Minibinder variants against Immunity protein 50

The target was Immunity protein 50 from Pseudomonas.

Target sequence: MRPLEMSFEGIEKLSIIPDFDFYNLNLVLGLSLQRENMGHAVDTYRVTLEMLYESEQSAFEVVLEFTGVRRLVVPDVCGSFYLSEVEVDDVSADQLEGVKYSLKDYGGTGFEVLAREFSVVSCKQNL

Starting binder sequence: GVRASAEPIPGSDPSDVLVRLEIDGVEMPPILVNVNDPDRILEPSSPVEAVPLDSGPNILRFLARIGDRTYLVTVRRRPRDGSVDARMYEAR

The two are predicted to dock like this:
Amino acid sequence: MRPLEMSFEGIEKLSIIPDFDFYNLNLVLGLSLQRENMGHAVDTYRVTLEMLYESEQSAFEVVLEFTGVRRLVVPDVCGSFYLSEVEVDDVSADQLEGVKYSLKDYGGTGFEVLAREFSVVSCKQNL
Amino acid sequence: GVRASAEPIPGSDPSDVLVRLEIDGVEMPPILVNVNDPDRILEPSSPVEAVPLDSGPNILRFLARIGDRTYLVTVRRRPRDGSVDARMYEAR
């Protein structure tokens, strides 16, 4: 119903999900952290999240990517890795050097990513 | 079709949620769950068998079985305002 209030690379890939809301990205299917070997002298990290998006009658696999990662907080994963209240924000106004995007789970895990860049790599219906 | 809904239980543990399932136009007896404890599912005599899965903080998934059909139900609680919701879809 409400359009996304922010812009990021790959946002058009979410168009197959009606009324997309980050709140519905709940199950982490995969998480990877990779150091980027840049030709420039700046060491940065890439975080890739594979997540399950659940709507009322269907599910989608959504792959998110963060580059220039300045903070990653991974909770103690004892069983399933569920995030019950995910928000993704443009935090440019907070004036943190090299940080534009934040993903945080407010649902109790404390999962968090702060990064320079954020994109949707893929989105496909799971079923 | 199928539909799921959830409501909080006043005066109870904030993690306790009442879940209602509608399957093919038939509303099933309500199921009491706790979104922080998969072992606390109470289903009164019902054609639906609820089989718990692991939960995370403020979210619970369980299988709802009726006949030869299986549905995945996800129940969530938003800790910042206490709101709850549920979703379901047929497994496979």
């Amino acid at each position: 119903m409400r359009p996304l209030e922010m812009s990021f690379e790959g946002i058009e890939k979410l168009s197959i999900i009606p009324d997309f809301d980050f709140y519905n990205l709940n199950l982490v299917l995969g998480l990877s952290l990779q150091r980027e070997n840049m030709g420039h002298a700046v060491d940065t990290y890439r975080v890739t999240l594979e997540m399950l998006y659940e709507s009322e009658q269907s599910a989608f696999e959504v792959v998110l990517e963060f580059t220039g990662v300045r903070r990653l907080v991974v909770p103690d994963v004892c069983g399933s890795f569920y995030l019950s209240e995910v928000e993704v924000d443009d935090v440019s106004a907070d004036q943190l050097e090299g940080v534009k995007y934040s993903l945080k789970d407010y649902g109790g895990t404390g999962f968090e990513v702060l990064a320079r860049e954020f994109s949707v790599v893929s989105c496909k219906q799971n079923l | 079709g199928v539909r799921a809904s959830a409501e909080p239980i006043p005066g109870s543990d904030p993690s306790d949620v009442l879940v209602r399932l509608e399957i093919d136009g038939v509303e099933m007896p309500p199921i009491l769950v706790n979104v922080n404890d998969p072992d606390r599912i109470l289903e009164p005599s019902s054609p639906v068998e609820a089989v718990p899965l692991d939960s995370g903080p403020n979210i619970l998934r369980f299988l709802a079985r009726i006949g030869d059909r299986t549905y995945l139900v996800t129940v969530r609680r938003r800790p910042r305002d206490g709101s709850v919701d549920a979703r379901m879809y047929e497994a496979r």

All structures and binding effects described here were predicted by computation, and none was measured.

Trial 1 made the binder mutations I59V, R78K and R80K. I59 had rested against target N26, Y82 and S84, while R78 touched target Y23 and R80 touched target Y106. Both arginines formed salt bridges with target E85, and R80 also with target E87. Predicted affinity was lower than for the starting design, which remained the incumbent. The variant could not be placed reliably on the target, so contacts could not explain the loss.

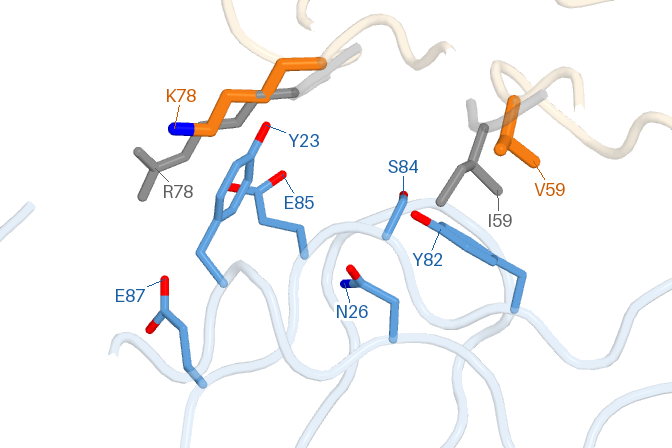
I59V and R78K near target Y23, N26, Y82, S84 and E85, with old side chains gray, new ones orange and target residues blue. Only one of the repeated predictions is pictured each time, with dashes for its possible hydrogen bonds; the text counts only contacts that most of the models share.

Trial 2 combined R78K, R87V and M88A. R78 had contacted target Y23 and E85, R87 had hydrogen-bonded to target N24 and touched S55, and M88 had grazed target E56. The predicted effect was much stronger binding, and this variant became the incumbent. K78 kept its packing without the salt bridge, V87 lay against target E54 and S55, and A88 formed a backbone-to-backbone hydrogen bond with target Q57. Smaller side chains may have let this binder strand settle closer, although no mutation was isolated.

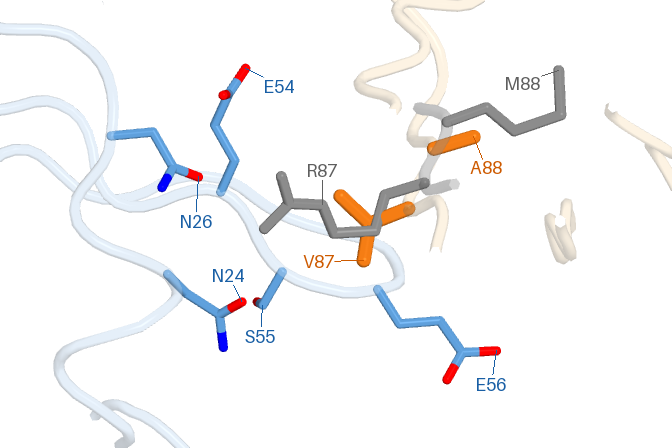
R87V and M88A near target N24, E54, S55 and E56.

Trial 3 introduced I23V, K78R and E90P. Binder I23 and E90 had no persistent target contact, and K78 lay against target Y23 and E85. Binding was expected to increase over the incumbent, and all three mutations were carried forward. V23 still made no steady contact, R78 packed as the lysine had, and P90 now met target Q57. That added contact offered a plausible reason for the gain.

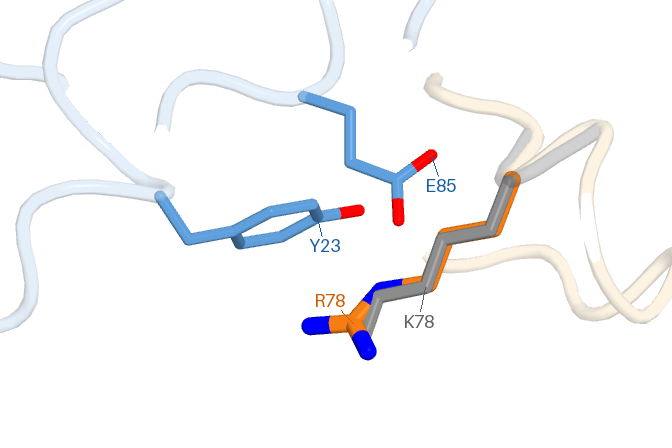
K78R beside target Y23 and E85.

Trial 4 made P90L alone, replacing the proline that rested on target Q57. The modelled interaction was undermined, and the incumbent stayed. Leucine made no lasting target contact. Hydrophobicity alone therefore seemed insufficient here, and proline's compact ring or restricted backbone probably suited the site better.

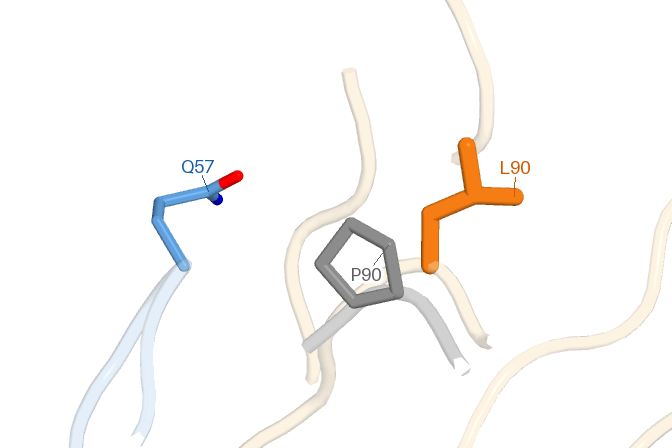
P90L beside target Q57.

Trial 5 brought together G1E, I59L and R78Y. G1 had brushed target Q57, I59 had nestled among target N26, Y82, L83 and S84, and R78 had lain against target Y23 and E85. The substitutions greatly reduced predicted affinity, and no dependable binding pose emerged. Leucine branches differently from isoleucine, and tyrosine removes a positive charge beside a glutamate, but the three mutations could not be separated.

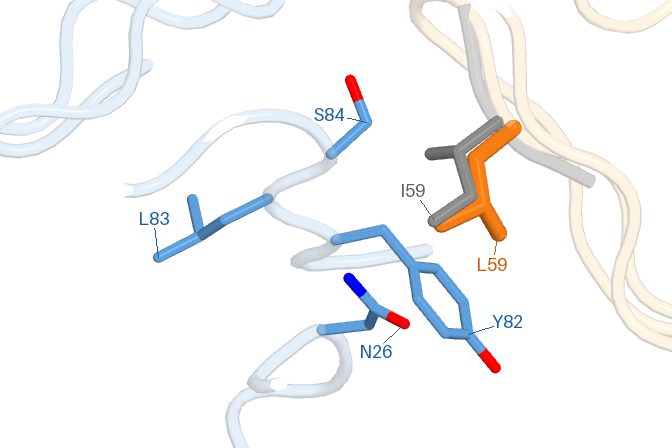
I59L among target N26, Y82, L83 and S84.

Trial 6 made T74S, V87P and Y89R, all at strand positions touching target E54. T74 had hydrogen-bonded to target E54 and Y82, and V87 also touched target S55. Y89 had hydrogen-bonded to target E54 and lain across Q57, S58 and A59. In the model, the binder appeared to bind far less tightly. S74 kept only the bond to target E54, P87 touched only target S55, and R89 traded the tyrosine's contacts for a salt bridge with target E54. Lost packing, perhaps with a strand distorted by P87, may have outweighed the new charge pair.

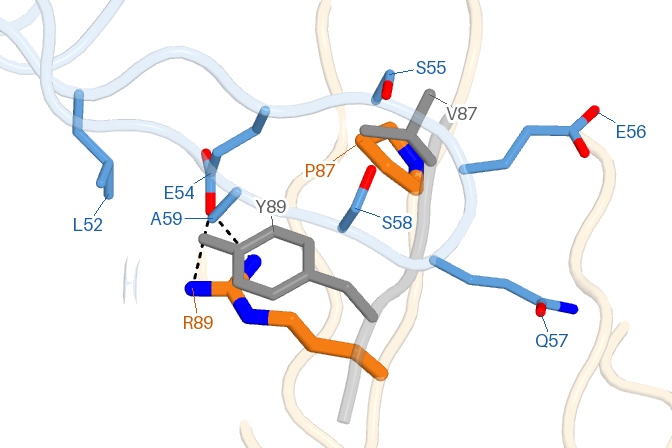
Y89R and V87P near target E54, S55, Q57, S58 and A59.

Trial 7 combined I59A, A88M and Y89R. I59 had filled the patch around target Y82, A88 had bonded to the backbone of target Q57, and Y89 had covered target E54 and Q57 through A59. This variant's computed affinity was lower than the incumbent's. Binder A59 reached only target Y82, and M88 lost the backbone bond, which was also missing with methionine in the starting design. R89 paired with target E54 and this time retained much of the packing, so the contacts lost at binder positions 59 and 88 may have contributed.

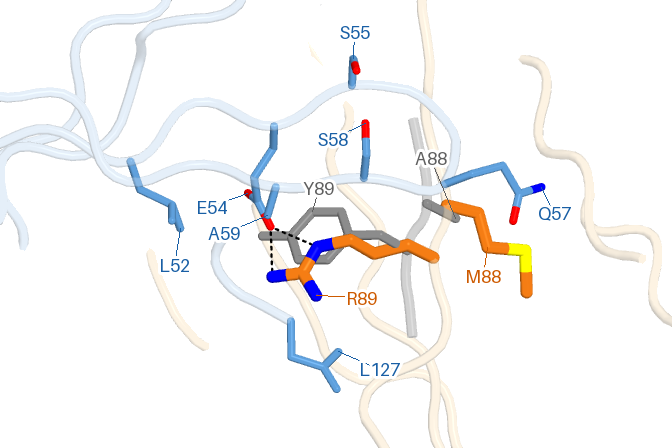
Y89R and A88M near target E54, Q57, S58 and A59.

Trial 8 tested T74S by itself. The threonine had packed against target E54 and hydrogen-bonded to it and to target Y82. The predicted effect was stronger binding, making this the new incumbent. Serine kept both hydrogen bonds and gave up the packing, so the contacts did not explain the gain. The hydroxyl seemed to be the useful part, and the loss in trial 6 more probably arose from V87P, Y89R or the combination.

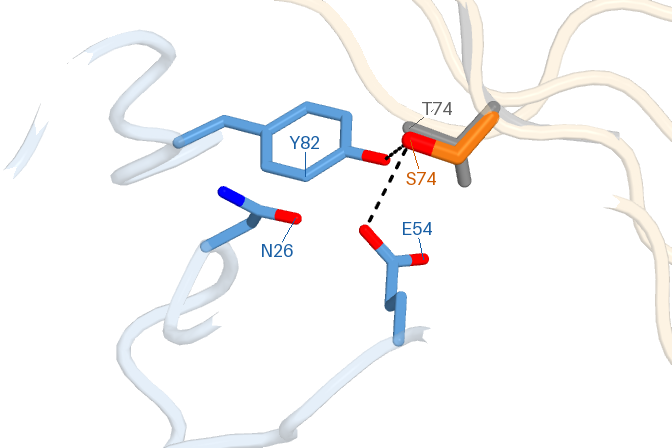
T74S near target N26, E54 and Y82.

Trial 9 made N58E, I59V and R78M. N58, in a binder loop, had hydrogen-bonded to the backbone of target G107, I59 had spanned target N26 and Y82 through S84, and R78 had touched target Y23 and E85. Binding was expected to fall well below the incumbent's. E58 held no steady contact, V59 retained only target Y82, and M78 only target Y23. Each could have cost something, since glutamate lacks asparagine's hydrogen-bond donor, valine is shorter than isoleucine, and methionine is uncharged.

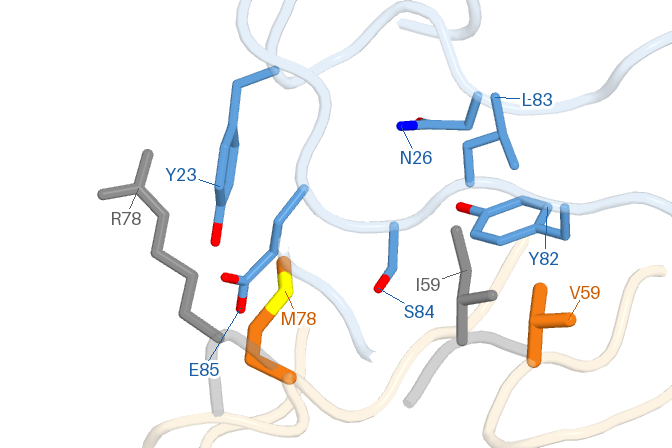
I59V and R78M near target Y23, N26, Y82, S84 and E85.

Trial 10 introduced P38R, D85S and P90E. Binder P38 had no regular target contact, D85 had hydrogen-bonded to and packed against target Y23, and P90 had rested on target Q57. With these changes, the predicted interaction was severely undermined. Neither R38 nor E90 engaged the target steadily, and S85 only skimmed target Y23. A new salt bridge from binder R78 to target E85 apparently could not make up for the lost contacts.

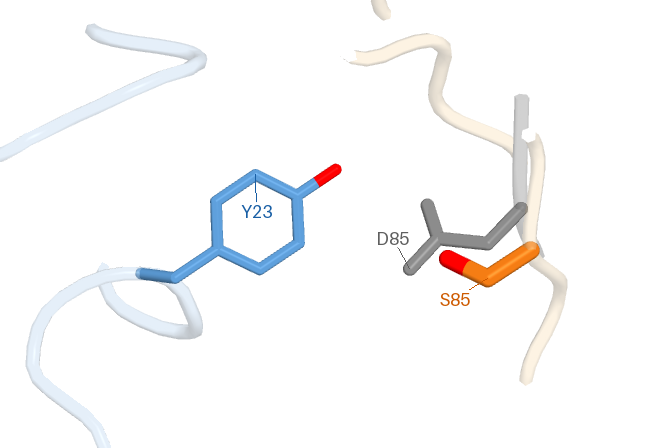
D85S beside target Y23.

Trial 11 combined G1Y, P57W and S74N. G1 had lightly touched target Q57, binder P57 had sat against target G108 and T109, and S74 had bonded to target E54 and Y82. The substitutions sharply reduced computed affinity, and the binder's placement became uncertain. Tryptophan may have been too bulky for the meeting of the two loops, though there were no reliable contacts to confirm this.

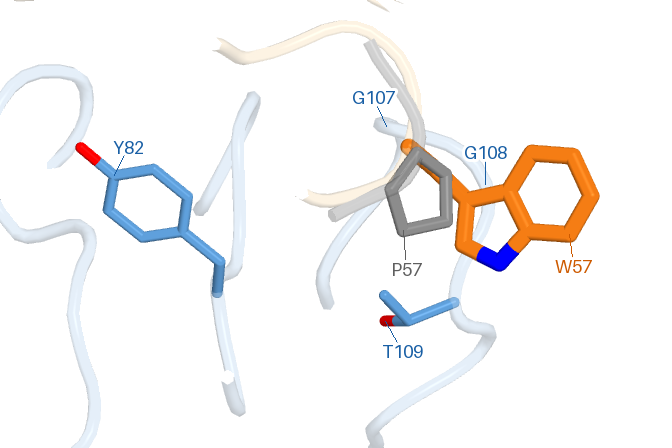
P57W near target Y82, G107, G108 and T109.

Trial 12 made V2Y, R76W and R77L. The backbone of V2 had bonded to target Q57, and R77 had grazed target S84. R76 had lain against target Y23 while hydrogen-bonding to target N24 and N26. The modelled binder appeared to hold the target much less tightly. Y2 added packing against target Q57, and L77 gained a backbone bond to target S84. W76 touched target N24, N26 and S84 but made no hydrogen bonds, suggesting that bulk was a poor substitute for arginine's donors beside these asparagines.

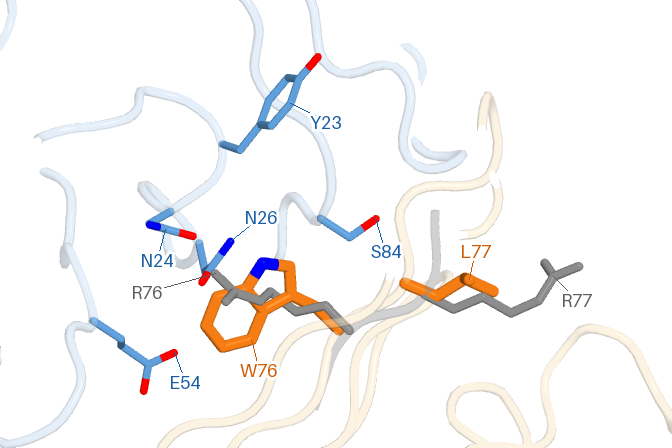
R76W and R77L near target Y23, N24, N26 and S84.

Trial 13 brought in P57G, R78E and R92N. P57 had contacted target G108 and T109, R78 had contacted target Y23 and E85, and R92 had scarcely reached target L127. Predicted affinity was far lower than the incumbent's. With no trustworthy pose, the cause remained conjectural. Glycine might have loosened the loop, and E78 might have been repelled by target E85.

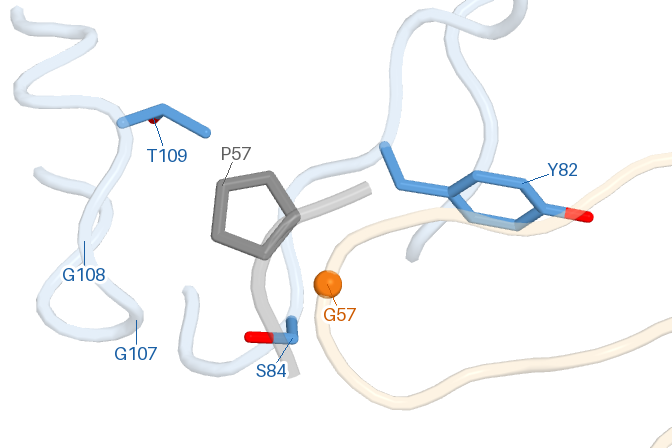
P57G near target Y82, S84, G108 and T109.

Trial 14 combined R61H, R78I and Y89H. R61 had leaned on target Y82, R78 on target Y23 and E85, and Y89 on target E54 and Q57 through A59. The computed effect was much weaker binding. The complex was too uncertain to assign new contacts, although all three replacements were shorter and may have fallen short of their partners.

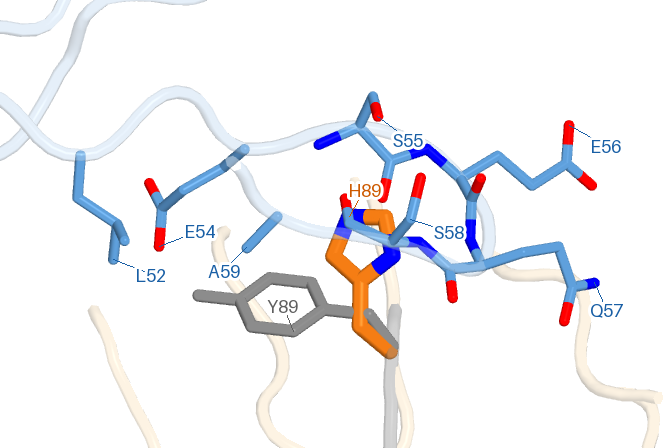
Y89H, with the variant laid onto the earlier design's pose, near target E54, Q57, S58 and A59.

Trial 15 made S55Y, P57S and R76L. The backbone of binder S55 had bonded to target S80, P57 had touched target G108 and T109, and R76 had engaged target Y23, N24 and N26. Binding was expected to decrease greatly relative to the incumbent. Y55 merely brushed target S80, S57 grazed target Y82, and L76 touched only target S84. Binder N58 also lost its bond to target G107, so a shifted loop may have compounded the loss of the arginine's hydrogen bonds.

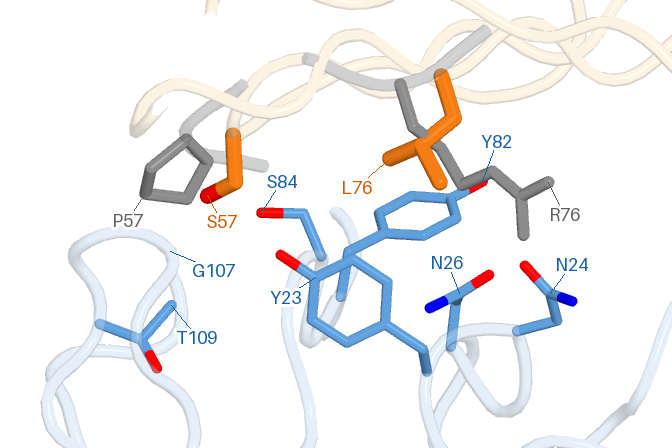
R76L and P57S near target Y23, N24, N26, Y82, S84 and T109.

Trial 16 introduced R77F, D85L and V87I. R77 had made glancing contact with target S84, D85 had bonded to target Y23, and V87 had fitted against target E54, S55 and E56. Once these were made, the computed interaction was badly undermined, and no reliable arrangement of the complex emerged. Leucine cannot reproduce aspartate's hydrogen bond, and isoleucine may have crowded a close fit, but neither explanation could be checked.

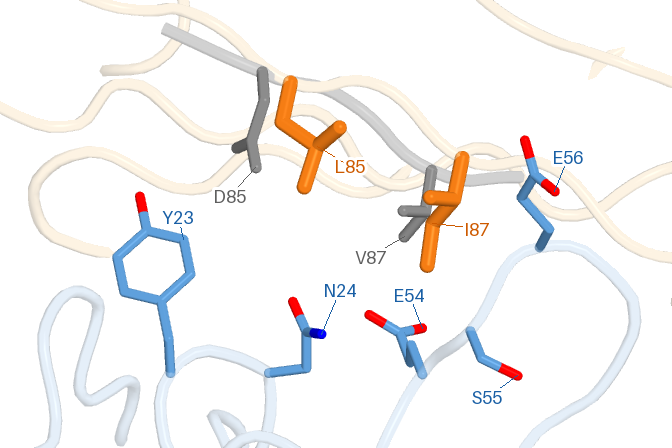
V87I and D85L near target Y23, E54, S55 and E56.

Trial 17 combined G1S, R3Y and N58S. G1 had skimmed target Q57, R3 had formed a salt bridge with target E56, and N58 had bonded to the backbone of target G107. The substitutions greatly reduced predicted affinity. S1 remained marginal, Y3 lay against target Q57 instead of E56, and binder S58 hardly reached target S84 and G107. Losing both the charge pair and the loop hydrogen bond probably outweighed new bonds made by binder R76 and R78.

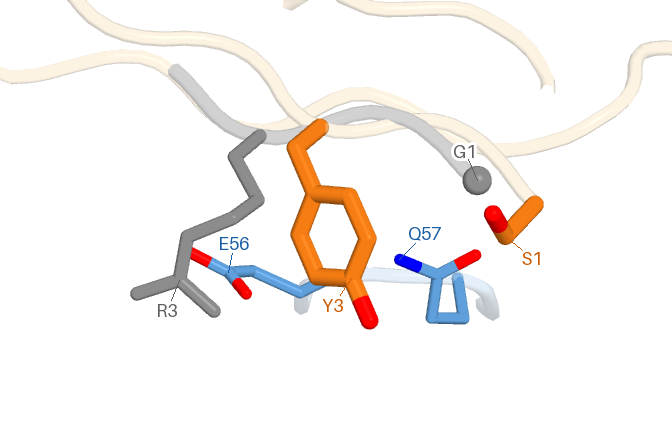
R3Y and G1S beside target E56 and Q57.

The best design overall was that of trial 8, which carried I23V, T74S, R87V, M88A and E90P. It was predicted to bind far better than the starting design, with a confidently modelled interface.

Final binder sequence: GVRASAEPIPGSDPSDVLVRLEVDGVEMPPILVNVNDPDRILEPSSPVEAVPLDSGPNILRFLARIGDRTYLVSVRRRPRDGSVDAVAYPAR

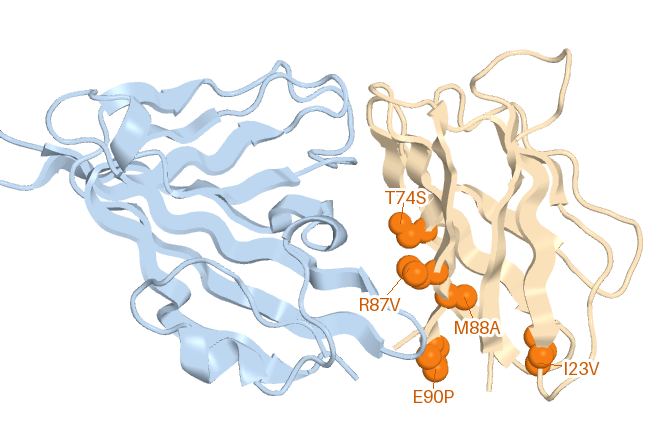
The whole final complex, with the target pale blue, the binder pale orange and side chains that differ from the start as orange spheres.

Along target E54 through A59, the predictions favored a close-fitting binder strand, with compact valine at 87, small alanine at 88, tyrosine at 89 for packing and a hydrogen bond, and proline at 90. Nearby, they favored a small hydroxyl at binder 74 between target E54 and Y82, and arginine at binder 3 opposite target E56. Around target Y82 and the G107 to T109 loop, the preferred binder residues were P57 for shape, N58 as a hydrogen-bond donor, and I59 and R61 for packing. The target's Y23, N24 and N26 were best served by the polar binder residues R76 and D85, and its acidic E85 and E87 by binder R78 and R80.

The predictions generally disfavored replacing these polar contacts with hydrophobic ones, trimming or reshaping I59, exchanging P57 or Y89, or putting proline at 87, methionine at 88 or glutamate at 58 or 78. Only binder positions 74 and 90 were tested singly, so the other preferences remained inferences from grouped mutations.